# Antibody Fv design against an Oscillospiraceae manganese transport regulator

Target, the manganese transport regulator (residues unprefixed): MGGGEKFFTFNGSEYRGEYGLTASQEDYLEMICRNCPQSGSVRLGVLARKINVSESSASKMVHKLSETGLVTFEKYGTIYLTKRGRGIGEYLIFRHDVIESLLCRMNSSESELRQTELIEHFLDRRTVENISRFLEIHR

Starting Fv (heavy chain H:, light chain L:, each numbered sequentially): VH: QVQLQETGGGLVQPGASMKLSCKASGFSILRSIIYWVRQRPGQGLEWVAWIKPNDDTADYNDKVKGRATITRDTSSNTAYLQMSSLTSEDTAVYYCARGTFFLRYWGQGTTVTVSS VL: DIVLTQTPLTLPVSPGQRATISCRASQSLEDDDEELLQWYQQKPGQPPKLLVYWVDNLASGVPARFSGSGSGTDFTLTIHPVEPEDFATYFCQQMTKYPLTFGGGTKLEIK

A model of the two together, with the target as the first chain:
Amino acid sequence: MGGGEKFFTFNGSEYRGEYGLTASQEDYLEMICRNCPQSGSVRLGVLARKINVSESSASKMVHKLSETGLVTFEKYGTIYLTKRGRGIGEYLIFRHDVIESLLCRMNSSESELRQTELIEHFLDRRTVENISRFLEIHR
Amino acid sequence: QVQLQETGGGLVQPGASMKLSCKASGFSILRSIIYWVRQRPGQGLEWVAWIKPNDDTADYNDKVKGRATITRDTSSNTAYLQMSSLTSEDTAVYYCARGTFFLRYWGQGTTVTVSS
Amino acid sequence: DIVLTQTPLTLPVSPGQRATISCRASQSLEDDDEELLQWYQQKPGQPPKLLVYWVDNLASGVPARFSGSGSGTDFTLTIHPVEPEDFATYFCQQMTKYPLTFGGGTKLEIK
């Protein structure tokens, strides 16, 4: 009778978050944001080392982020966040913190970095905000 | 939950040194920029220093440059602010904070009093 | 360095009323593309708490009675209606120009 009920197979490679970014794009943007103190910048080489990829791979992804209006990629490999890039990047950091806090509480652990990185891309803002509220209420 | 806790404040003599600690919980200090911000009695807030994740690049307010050092120890998940040649102008509550383009998480602060 | 001047220094209001706090920057904060202007609340014996970031974005968990506005050199925090728990000191803070700086504070007091 639930005649419309079907088994759903998720295709993670096709997934785009609520801002239209792939998981990889979100990871790059988050890392750039984590390395721009105040209104600073980050060099491509520094970014590539922190995410453990070649400079050519990092360059390609940064250009894609630049096409979306989230960063600017300047001469000599300097990367700046745009206003929109800062906003999204700060949310991604908050999302990571909330999800890792939940998992650490559930598992009685001090770190859940790897599991958090694997799943964070698939939770929407409403759900993240509700988890944050739940953690505040249930210390 | 993301938490920061400062320790190491107290009464110090002019010309002495201090070392403040900022213990982090719920996140790795390797992945976050840590700021030190101070608040003089009855005054506003003043940035003192920050340190970037992983490569330990740091910068300082001109008022403390040359006598301040910010460091971190990943094994204890703790950041440190060390200052020398203290004067009464350094009397303040010292906060550590975490953020990038705004400071979302703050510690409770530790009070340093420099008295003659 | 950018100087942030807050007015008034002390603002007496009654619960239920509107409070308006101003922050004026010594230079425009619009010069590249970003106004990284924050508002923090601080109660005695406590650290600052983020209320508003980047002029008008309300931080998670902050009640909707708080709002920020402004541009250029002139920024405003508005609290309406004021609740008893809102009596505190409020600081603006900018990160648009290096180094980051804070306003001197506005103490919201019960009238």
């Amino acid at each position: 009778m639930g005649g419309g009920e079907k088994f759903f197979t998720f295709n993670g490679s096709e997934y785009r978050g609520e801002y239209g970014l792939t998981a990889s794009q979100e990871d790059y943007l988050e890392m750039i944001c984590r390395n721009c103190p105040q209104s600073g910048s980050v060099r491509l080489g520094v970014l590539a080392r922190k995410i453990n990829v070649s400079e050519s791979s990092a360059s390609k992804m940064v250009h894609k982020l630049s096409e979306t209006g989230l960063v600017t990629f300047e001469k000599y490999g300097t990367i700046y966040l745009t206003k929109r890039g800062r906003g999204i990047g700060e949310y991604l950091i908050f999302r990571h913190d909330v999800i890792e806090s939940l998992l650490c509480r559930m598992n009685s652990s001090e770190s859940e970095l790897r599991q958090t990185e694997l799943i964070e891309h698939f939770l929407d803002r409403r759900t993240v905000e509700n988890i944050s509220r739940f953690l505040e209420i249930h210390r | 939950q993301v938490q920061l806790q400062e320790t190491g404040g107290g009464l110090v003599q002019p010309g002495a040194s201090m070392k403040l600690s900022c213990k982090a919980s719920g996140f790795s200090i390797l992945r976050s920029i840590i700021y030190w911000v101070r608040q003089r009695p009855g005054q506003g807030l003043e940035w003192v220093a920050w340190i970037k994740p992983n490569d330990d690049t740091a910068d300082y307010n001109d008022k403390v440059k040359g006598r301040a050092t910010i460091t971190r120890d990943t094994s204890s998940n703790t950041a440190y602010l060390q200052m020398s040649s203290l004067t009464s102008e350094d009397t303040a509550v010292y906060y550590c904070a975490r953020g990038t383009f705004f400071l979302r998480y703050w510690g409770q602060g530790t009070t340093v009093t420099v008295s003659s | 360095d950018i100087v942030l001047t807050q007015t008034p220094l002390t603002l007496p209001v009654s619960p239920g009323q509107r409070a308006t706090i101003s922050c004026r920057a010594s230079q425009s904060l619009e010069d590249d593309d970003e106004e990284l202007l924050q508002w923090y609340q601080q109660k005695p014996g406590q650290p600052p708490k983020l209320l508003v970031y980047w002029v008008d974005n309300l931080a998670s968990g902050v009640p909707a009675r708080f709002s920020g506005s402004g541009s250029g050199t002139d920024f405003t925090l508005t609290i309406h209606p004021v609740e008893p728990e809102d009596f505190a000191t409020y600081f603006c803070q900018q990160m648009t120009k290096y180094p980051l700086t804070f306003g001197g504070g506005t103490k919201l007091e019960i009238k």

All structures and effects described here were predicted by computation at the binding interface, and none was measured.

## Mutant 1

H:F101→L/L:D33→S/L:L100→F had much lower predicted affinity than the starting design. It yielded no reliable bound structure, so the cause was unresolved. Beforehand, H:F101 in CDR-H3 had rested against C33, L81, R86 and E90, L:D33 had formed a salt bridge with R86, and L:L100 had contacted Q38.

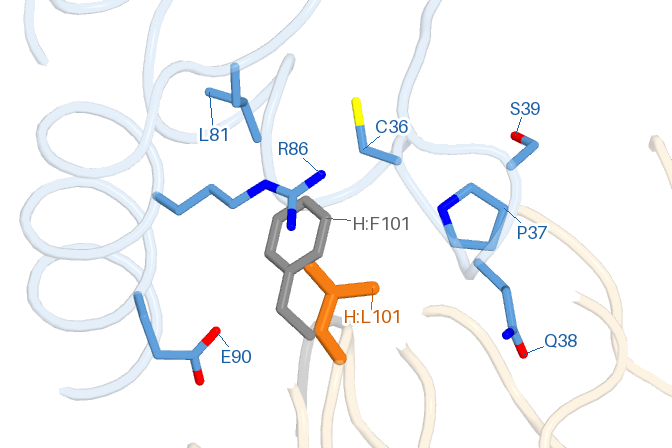
H:F101→L near L81, R86 and E90, with the old side chain gray, the new one orange and target residues blue. Each close-up shows one of several predicted models, with close polar atoms joined by dashes; the text follows the consensus of the predictions, so the two can differ.

## Mutant 2

H:N54→R/L:E34→W/L:T96→N was predicted to impair binding severely, and its placement on the target was uncertain. Arginine brought positive charge to a position beside K50, while tryptophan removed the acid that had paired with R86. Either could have mattered, as could altering L:T96, whose backbone had hydrogen-bonded to S39.

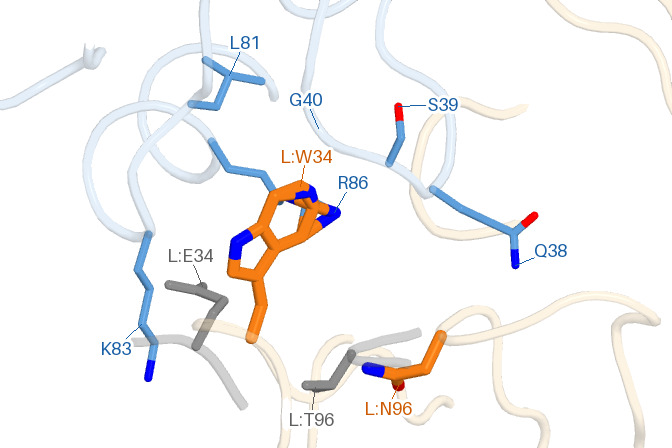
L:E34→W and L:T96→N near S39, K83 and R86.

## Mutant 3

With H:F101→R/L:E34→L, predicted affinity was far lower, and no dependable complex emerged. Both positions had contacted R86, so adding a positive charge while deleting a negative one plausibly made that patch repulsive.

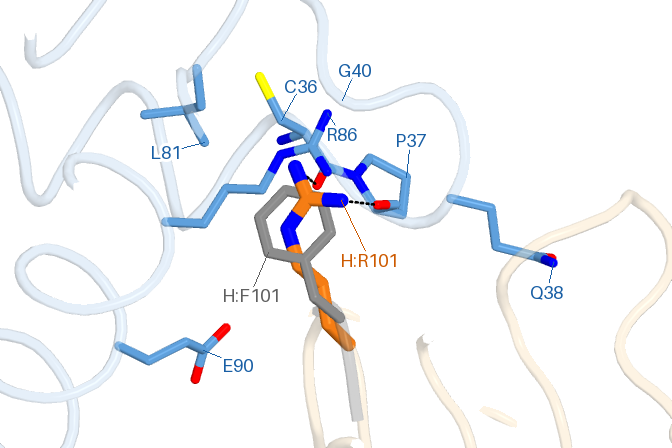
H:F101→R near L81, R86 and E90.

## Mutant 4

H:F101→W was predicted to improve binding greatly and became the incumbent. The indole kept C33, L81 and R86, gave up E90, and reached C36 and P37, suggesting that the larger ring filled this site better. Nearby, H:Y35 and H:W50 gained hydrogen bonds to Q38, and H:K52 gained one to the P37 backbone.

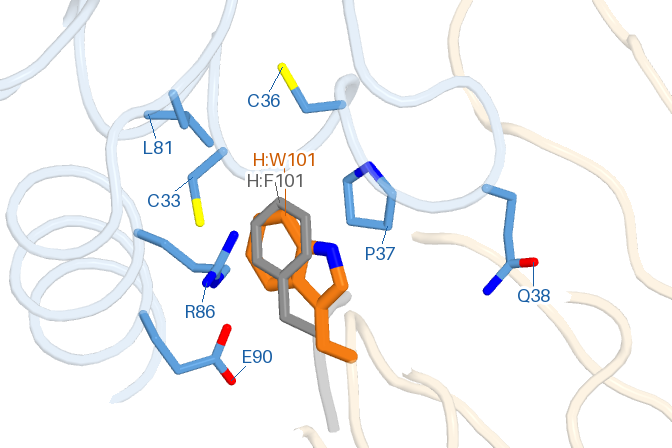
H:F101→W among C33, C36, P37, L81 and R86.

## Mutant 5

H:Y35→F/H:R104→Y/H:Y105→F gave much lower predicted affinity than the incumbent, with no trustworthy binding geometry. The phenylalanines lacked the hydroxyls that had presumably bonded H:Y35 to Q38 and H:Y105 to D97. H:R104 had lain against F94, and its share of the loss could not be separated.

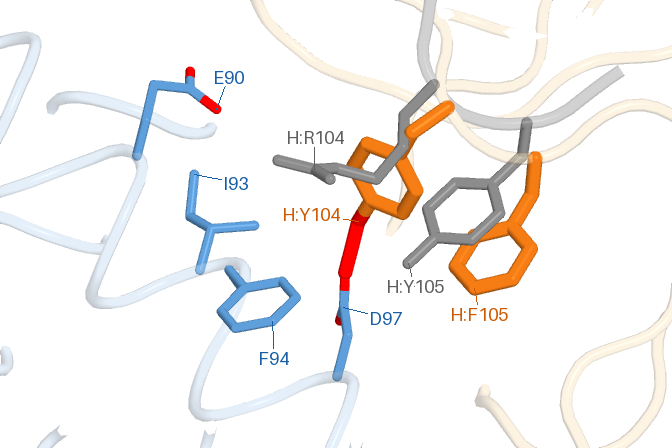
H:R104→Y and H:Y105→F near F94 and D97.

## Mutant 6

H:S32→Q/H:R104→M/L:W54→D was predicted to impair binding sharply and could not be placed reliably. L:W54 in CDR-L2 had covered R86, G87 and E90. Swapping that broad ring for a small acid near E90 was a plausible cause, although the residues touching R34 and F94 changed too.

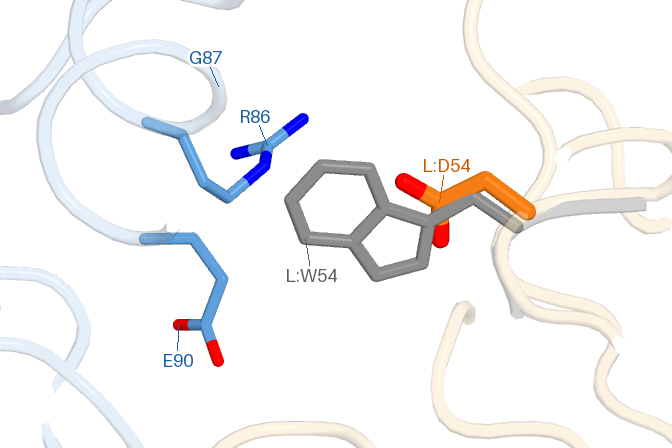
L:W54→D beside R86, G87 and E90, with the mutant superimposed on the earlier design's pose.

## Mutant 7

For H:S32→D/H:F102→L/H:R104→N, predicted affinity was lower. H:D32 gained a salt bridge to R34 and H:L102 still touched E90, but H:N104 let go of F94. H:R31 also traded its bridges to E30 and E117 for contacts with H96 and E100, so the new ion pair may have come at the expense of existing ones.

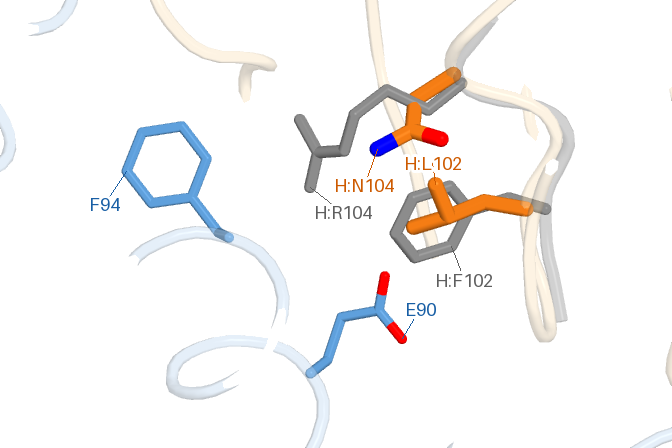
H:F102→L and H:R104→N beside E90 and F94.

## Mutant 8

H:G26→D/H:S32→Y/H:Y35→T left predicted affinity far lower and the bound arrangement undetermined. Aspartate put a negative charge where glycine had grazed the acidic E100 and E110, tyrosine added bulk beside R34, and threonine was probably too short to reach Q38. All were possible liabilities in CDR-H1.

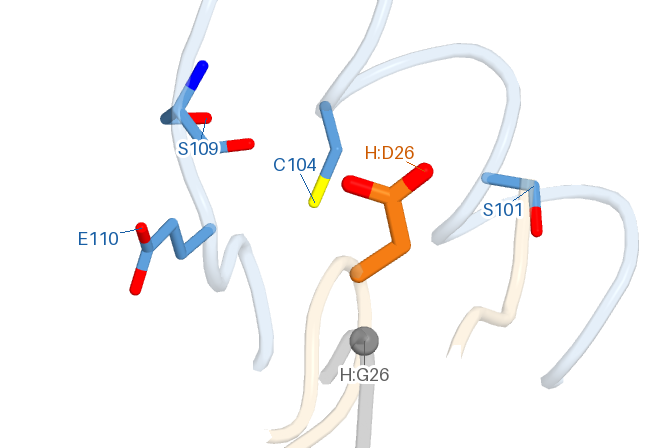
H:G26→D near C104 and E110.

## Mutant 9

H:T100→Q/H:W101→F was predicted to impair binding heavily. H:Q100 lay against I93, abandoning threonine's contact with P37 and hydrogen bond to E90. Phenylalanine lost C33, C36 and P37, and the bonds from H:Y35 and H:W50 to Q38 disappeared. This largely reversed mutant 4, so the smaller ring probably contributed.

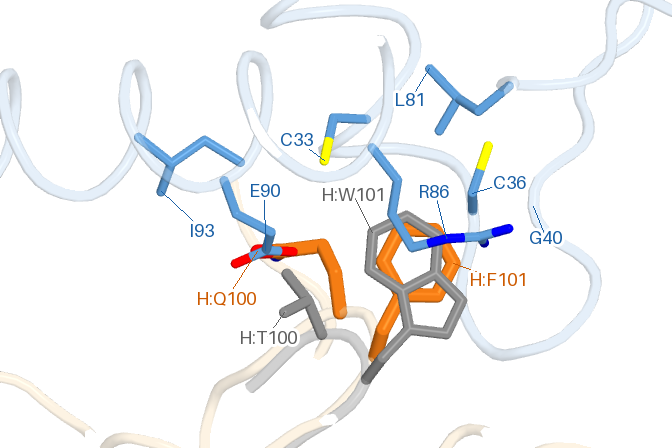
H:W101→F and H:T100→Q near C33, C36, E90 and I93.

## Mutant 10

Predicted affinity for H:L30→A/H:T100→G/L:E34→Q was lower. Glycine only brushed P37 and E90, having no hydroxyl to offer, and neutral L:Q34 kept K83 but lost the salt bridge to R86. These losses apparently outweighed a backbone hydrogen bond from H:A30 to K50.

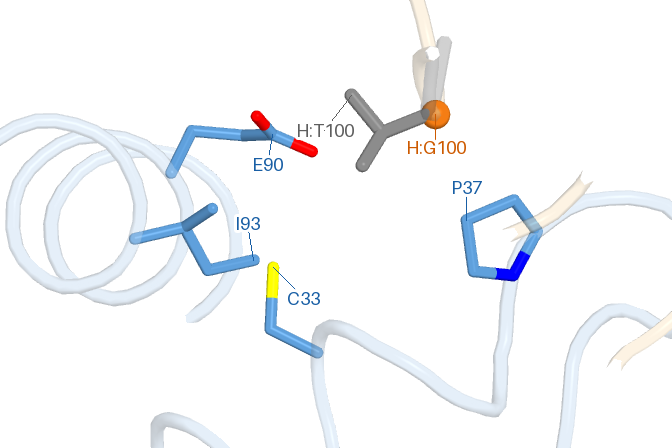
H:T100→G beside P37 and E90.

## Mutant 11

H:S32→F/L:E34→Y had much lower predicted affinity, although both rings found partners. H:F32 settled against R34 and I93, and L:Y34 hydrogen-bonded to the backbone of L81, T82 and K83. However, the acid's bridge to R86 vanished, as did the bonds from H:Y35 and H:W50 to Q38. The added bulk may have shifted the Fv.

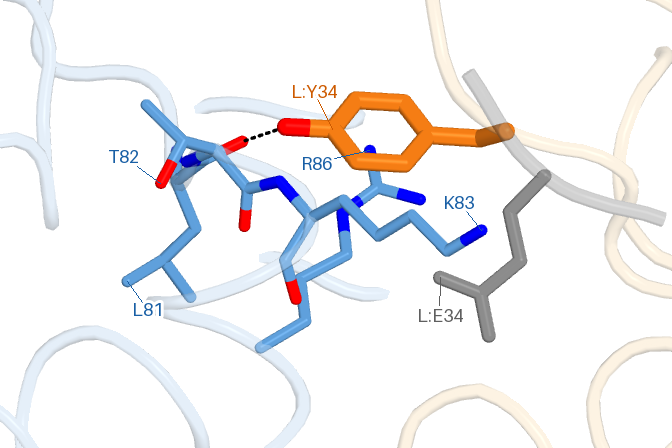
L:E34→Y beside L81, T82, K83 and R86.

## Mutant 12

H:N54→D/H:R98→T was predicted to impair binding substantially. H:D54 touched K50 as asparagine had, whereas H:T98 lost arginine's salt bridge to D97. H:K52 also lost its hydrogen bonds to N35, P37 and S39. Removing the arginine looked the likelier cause, even though its charge had sat close to R34.

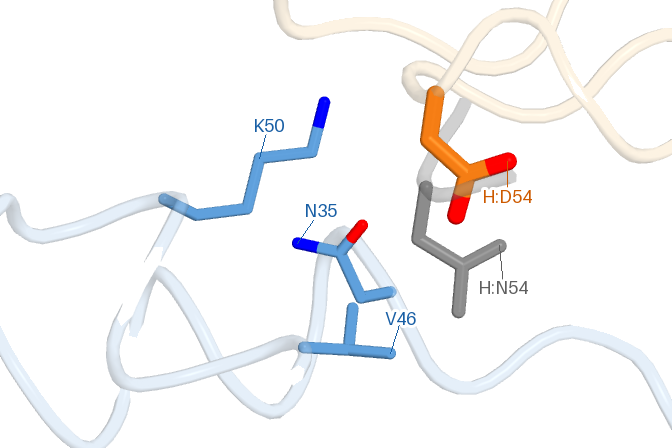
H:N54→D near V46 and K50.

## Mutant 13

With H:R98→Q/H:W101→V, predicted affinity was again far lower. Glutamine scarcely reached D97, and valine retained only R86 from tryptophan's site. New heavy-chain framework contacts with S101 and E110 apparently could not make up for these losses in CDR-H3.

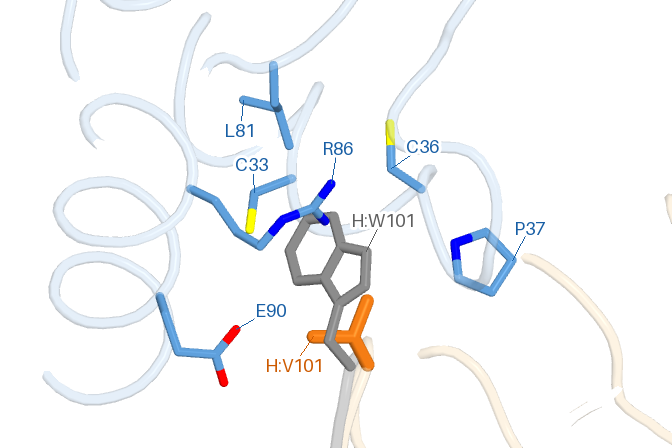
H:W101→V near C33, C36, P37, L81 and R86.

## Mutant 14

H:K52→Q/H:W101→Y/L:D33→Y was predicted to impair binding strongly. H:Y101 contacted R86 and E90 but left C33, C36, P37 and L81, suggesting that an aromatic ring alone was insufficient. H:Q52 kept only N35 among lysine's hydrogen-bond partners, and L:Y33 replaced a salt bridge to R86 with packing against T82 and R86.

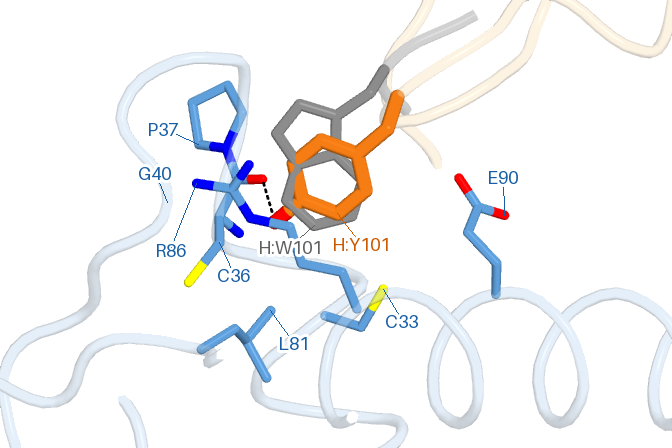
H:W101→Y near C33, P37, R86 and E90.

## Mutant 15

H:L30→D/H:R98→Y/H:T100→D had far lower predicted affinity and produced no credible complex. Besides changing a residue that grazed K50, it removed the positive partner of D97 and put an acid next to E90. Poor charge matching with that acidic helix was a reasonable, untested explanation.

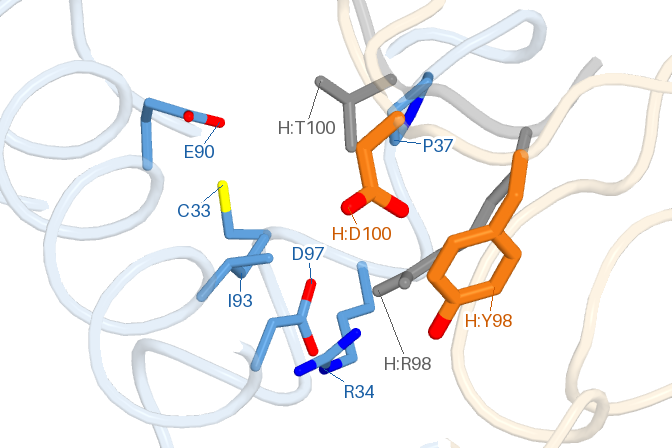
H:T100→D and H:R98→Y near R34, E90 and D97.

## Mutant 16

H:N54→D/L:E34→D gave higher predicted affinity and became the incumbent. H:D54 in CDR-H2 formed salt bridges with R49 and K50, while the shorter L:D34 in CDR-L1 bridged K83 as well as R86. Both acids seemed suited to these basic patches, though neither was tested alone. H:N54→D had formed no such bridges in mutant 12, so its effect probably depended on the surrounding interface.

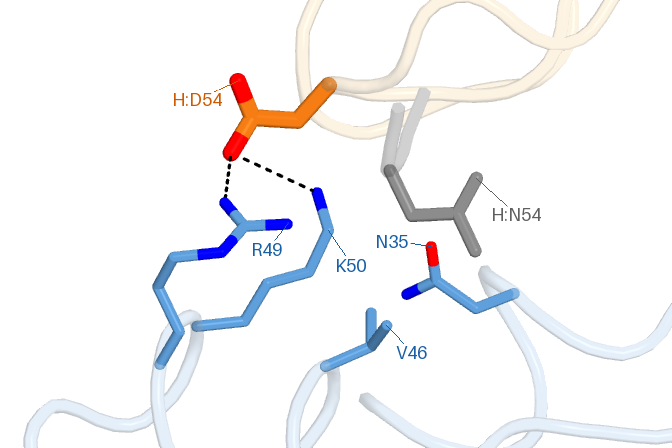
H:N54→D beside V46, R49 and K50.

## Mutant 17

H:G26→A/L:T96→S/L:L100→I was predicted to improve binding and replaced the incumbent. H:A26 nestled against C104 and made a backbone-to-backbone hydrogen bond with E110, while H:V2 gained a bond to S101. In CDR-L3, L:S96 made no lasting contact and L:I100 only skimmed Q38. Alanine was thus the likeliest contributor, though not isolated, and the gain came despite H:D54 losing K50.

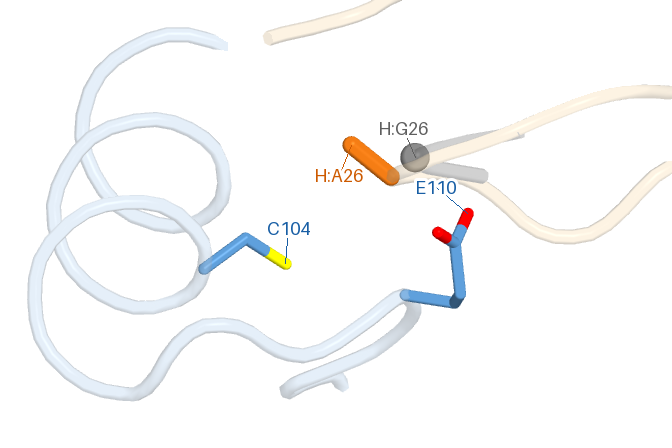
H:G26→A beside C104 and E110.

## Final design

Mutant 17 was the best overall, with a confidently modelled interface and much higher predicted affinity than the start. It carried H:G26→A/H:N54→D/H:F101→W/L:E34→D/L:T96→S/L:L100→I.

Final sequences: VH: QVQLQETGGGLVQPGASMKLSCKASAFSILRSIIYWVRQRPGQGLEWVAWIKPDDDTADYNDKVKGRATITRDTSSNTAYLQMSSLTSEDTAVYYCARGTWFLRYWGQGTTVTVSS VL: DIVLTQTPLTLPVSPGQRATISCRASQSLEDDDDELLQWYQQKPGQPPKLLVYWVDNLASGVPARFSGSGSGTDFTLTIHPVEPEDFATYFCQQMSKYPITFGGGTKLEIK

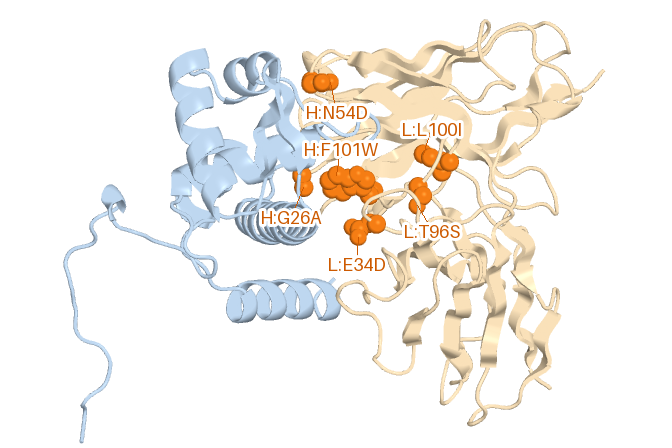
The final complex, with the target pale blue, the binder pale orange and side chains differing from the start as orange spheres.

## What the predictions favored

The clearest preference was for tryptophan at H:101, spanning C33, C36, P37, L81 and R86. It was the only mutation tested alone, and every mutant with another residue there fared much worse than its incumbent.

Around it, the predictions favored matched charges: H:R98 against D97, H:R31 against E30 and E117, and a short acid at L:34 against K83 and R86. Aspartate at H:54 was less certain, since it ended up touching only V46.

The favored designs also kept hydrogen bonds from H:Y35 and H:W50 to Q38, H:K52 to the N35–S39 stretch, H:T100 to E90 and H:Y105 to D97. L:W54 supplied a broad ring over R86 and G87, and a small alanine at H:26 fitted beside C104.

The changes to avoid, all inferred from combined mutations, were removing H:R98 or the acid at L:34, adding bulk at H:32, and placing acids beside E90 or E110. New contacts did not rescue predicted affinity when the bonds to Q38 or D97 were lost.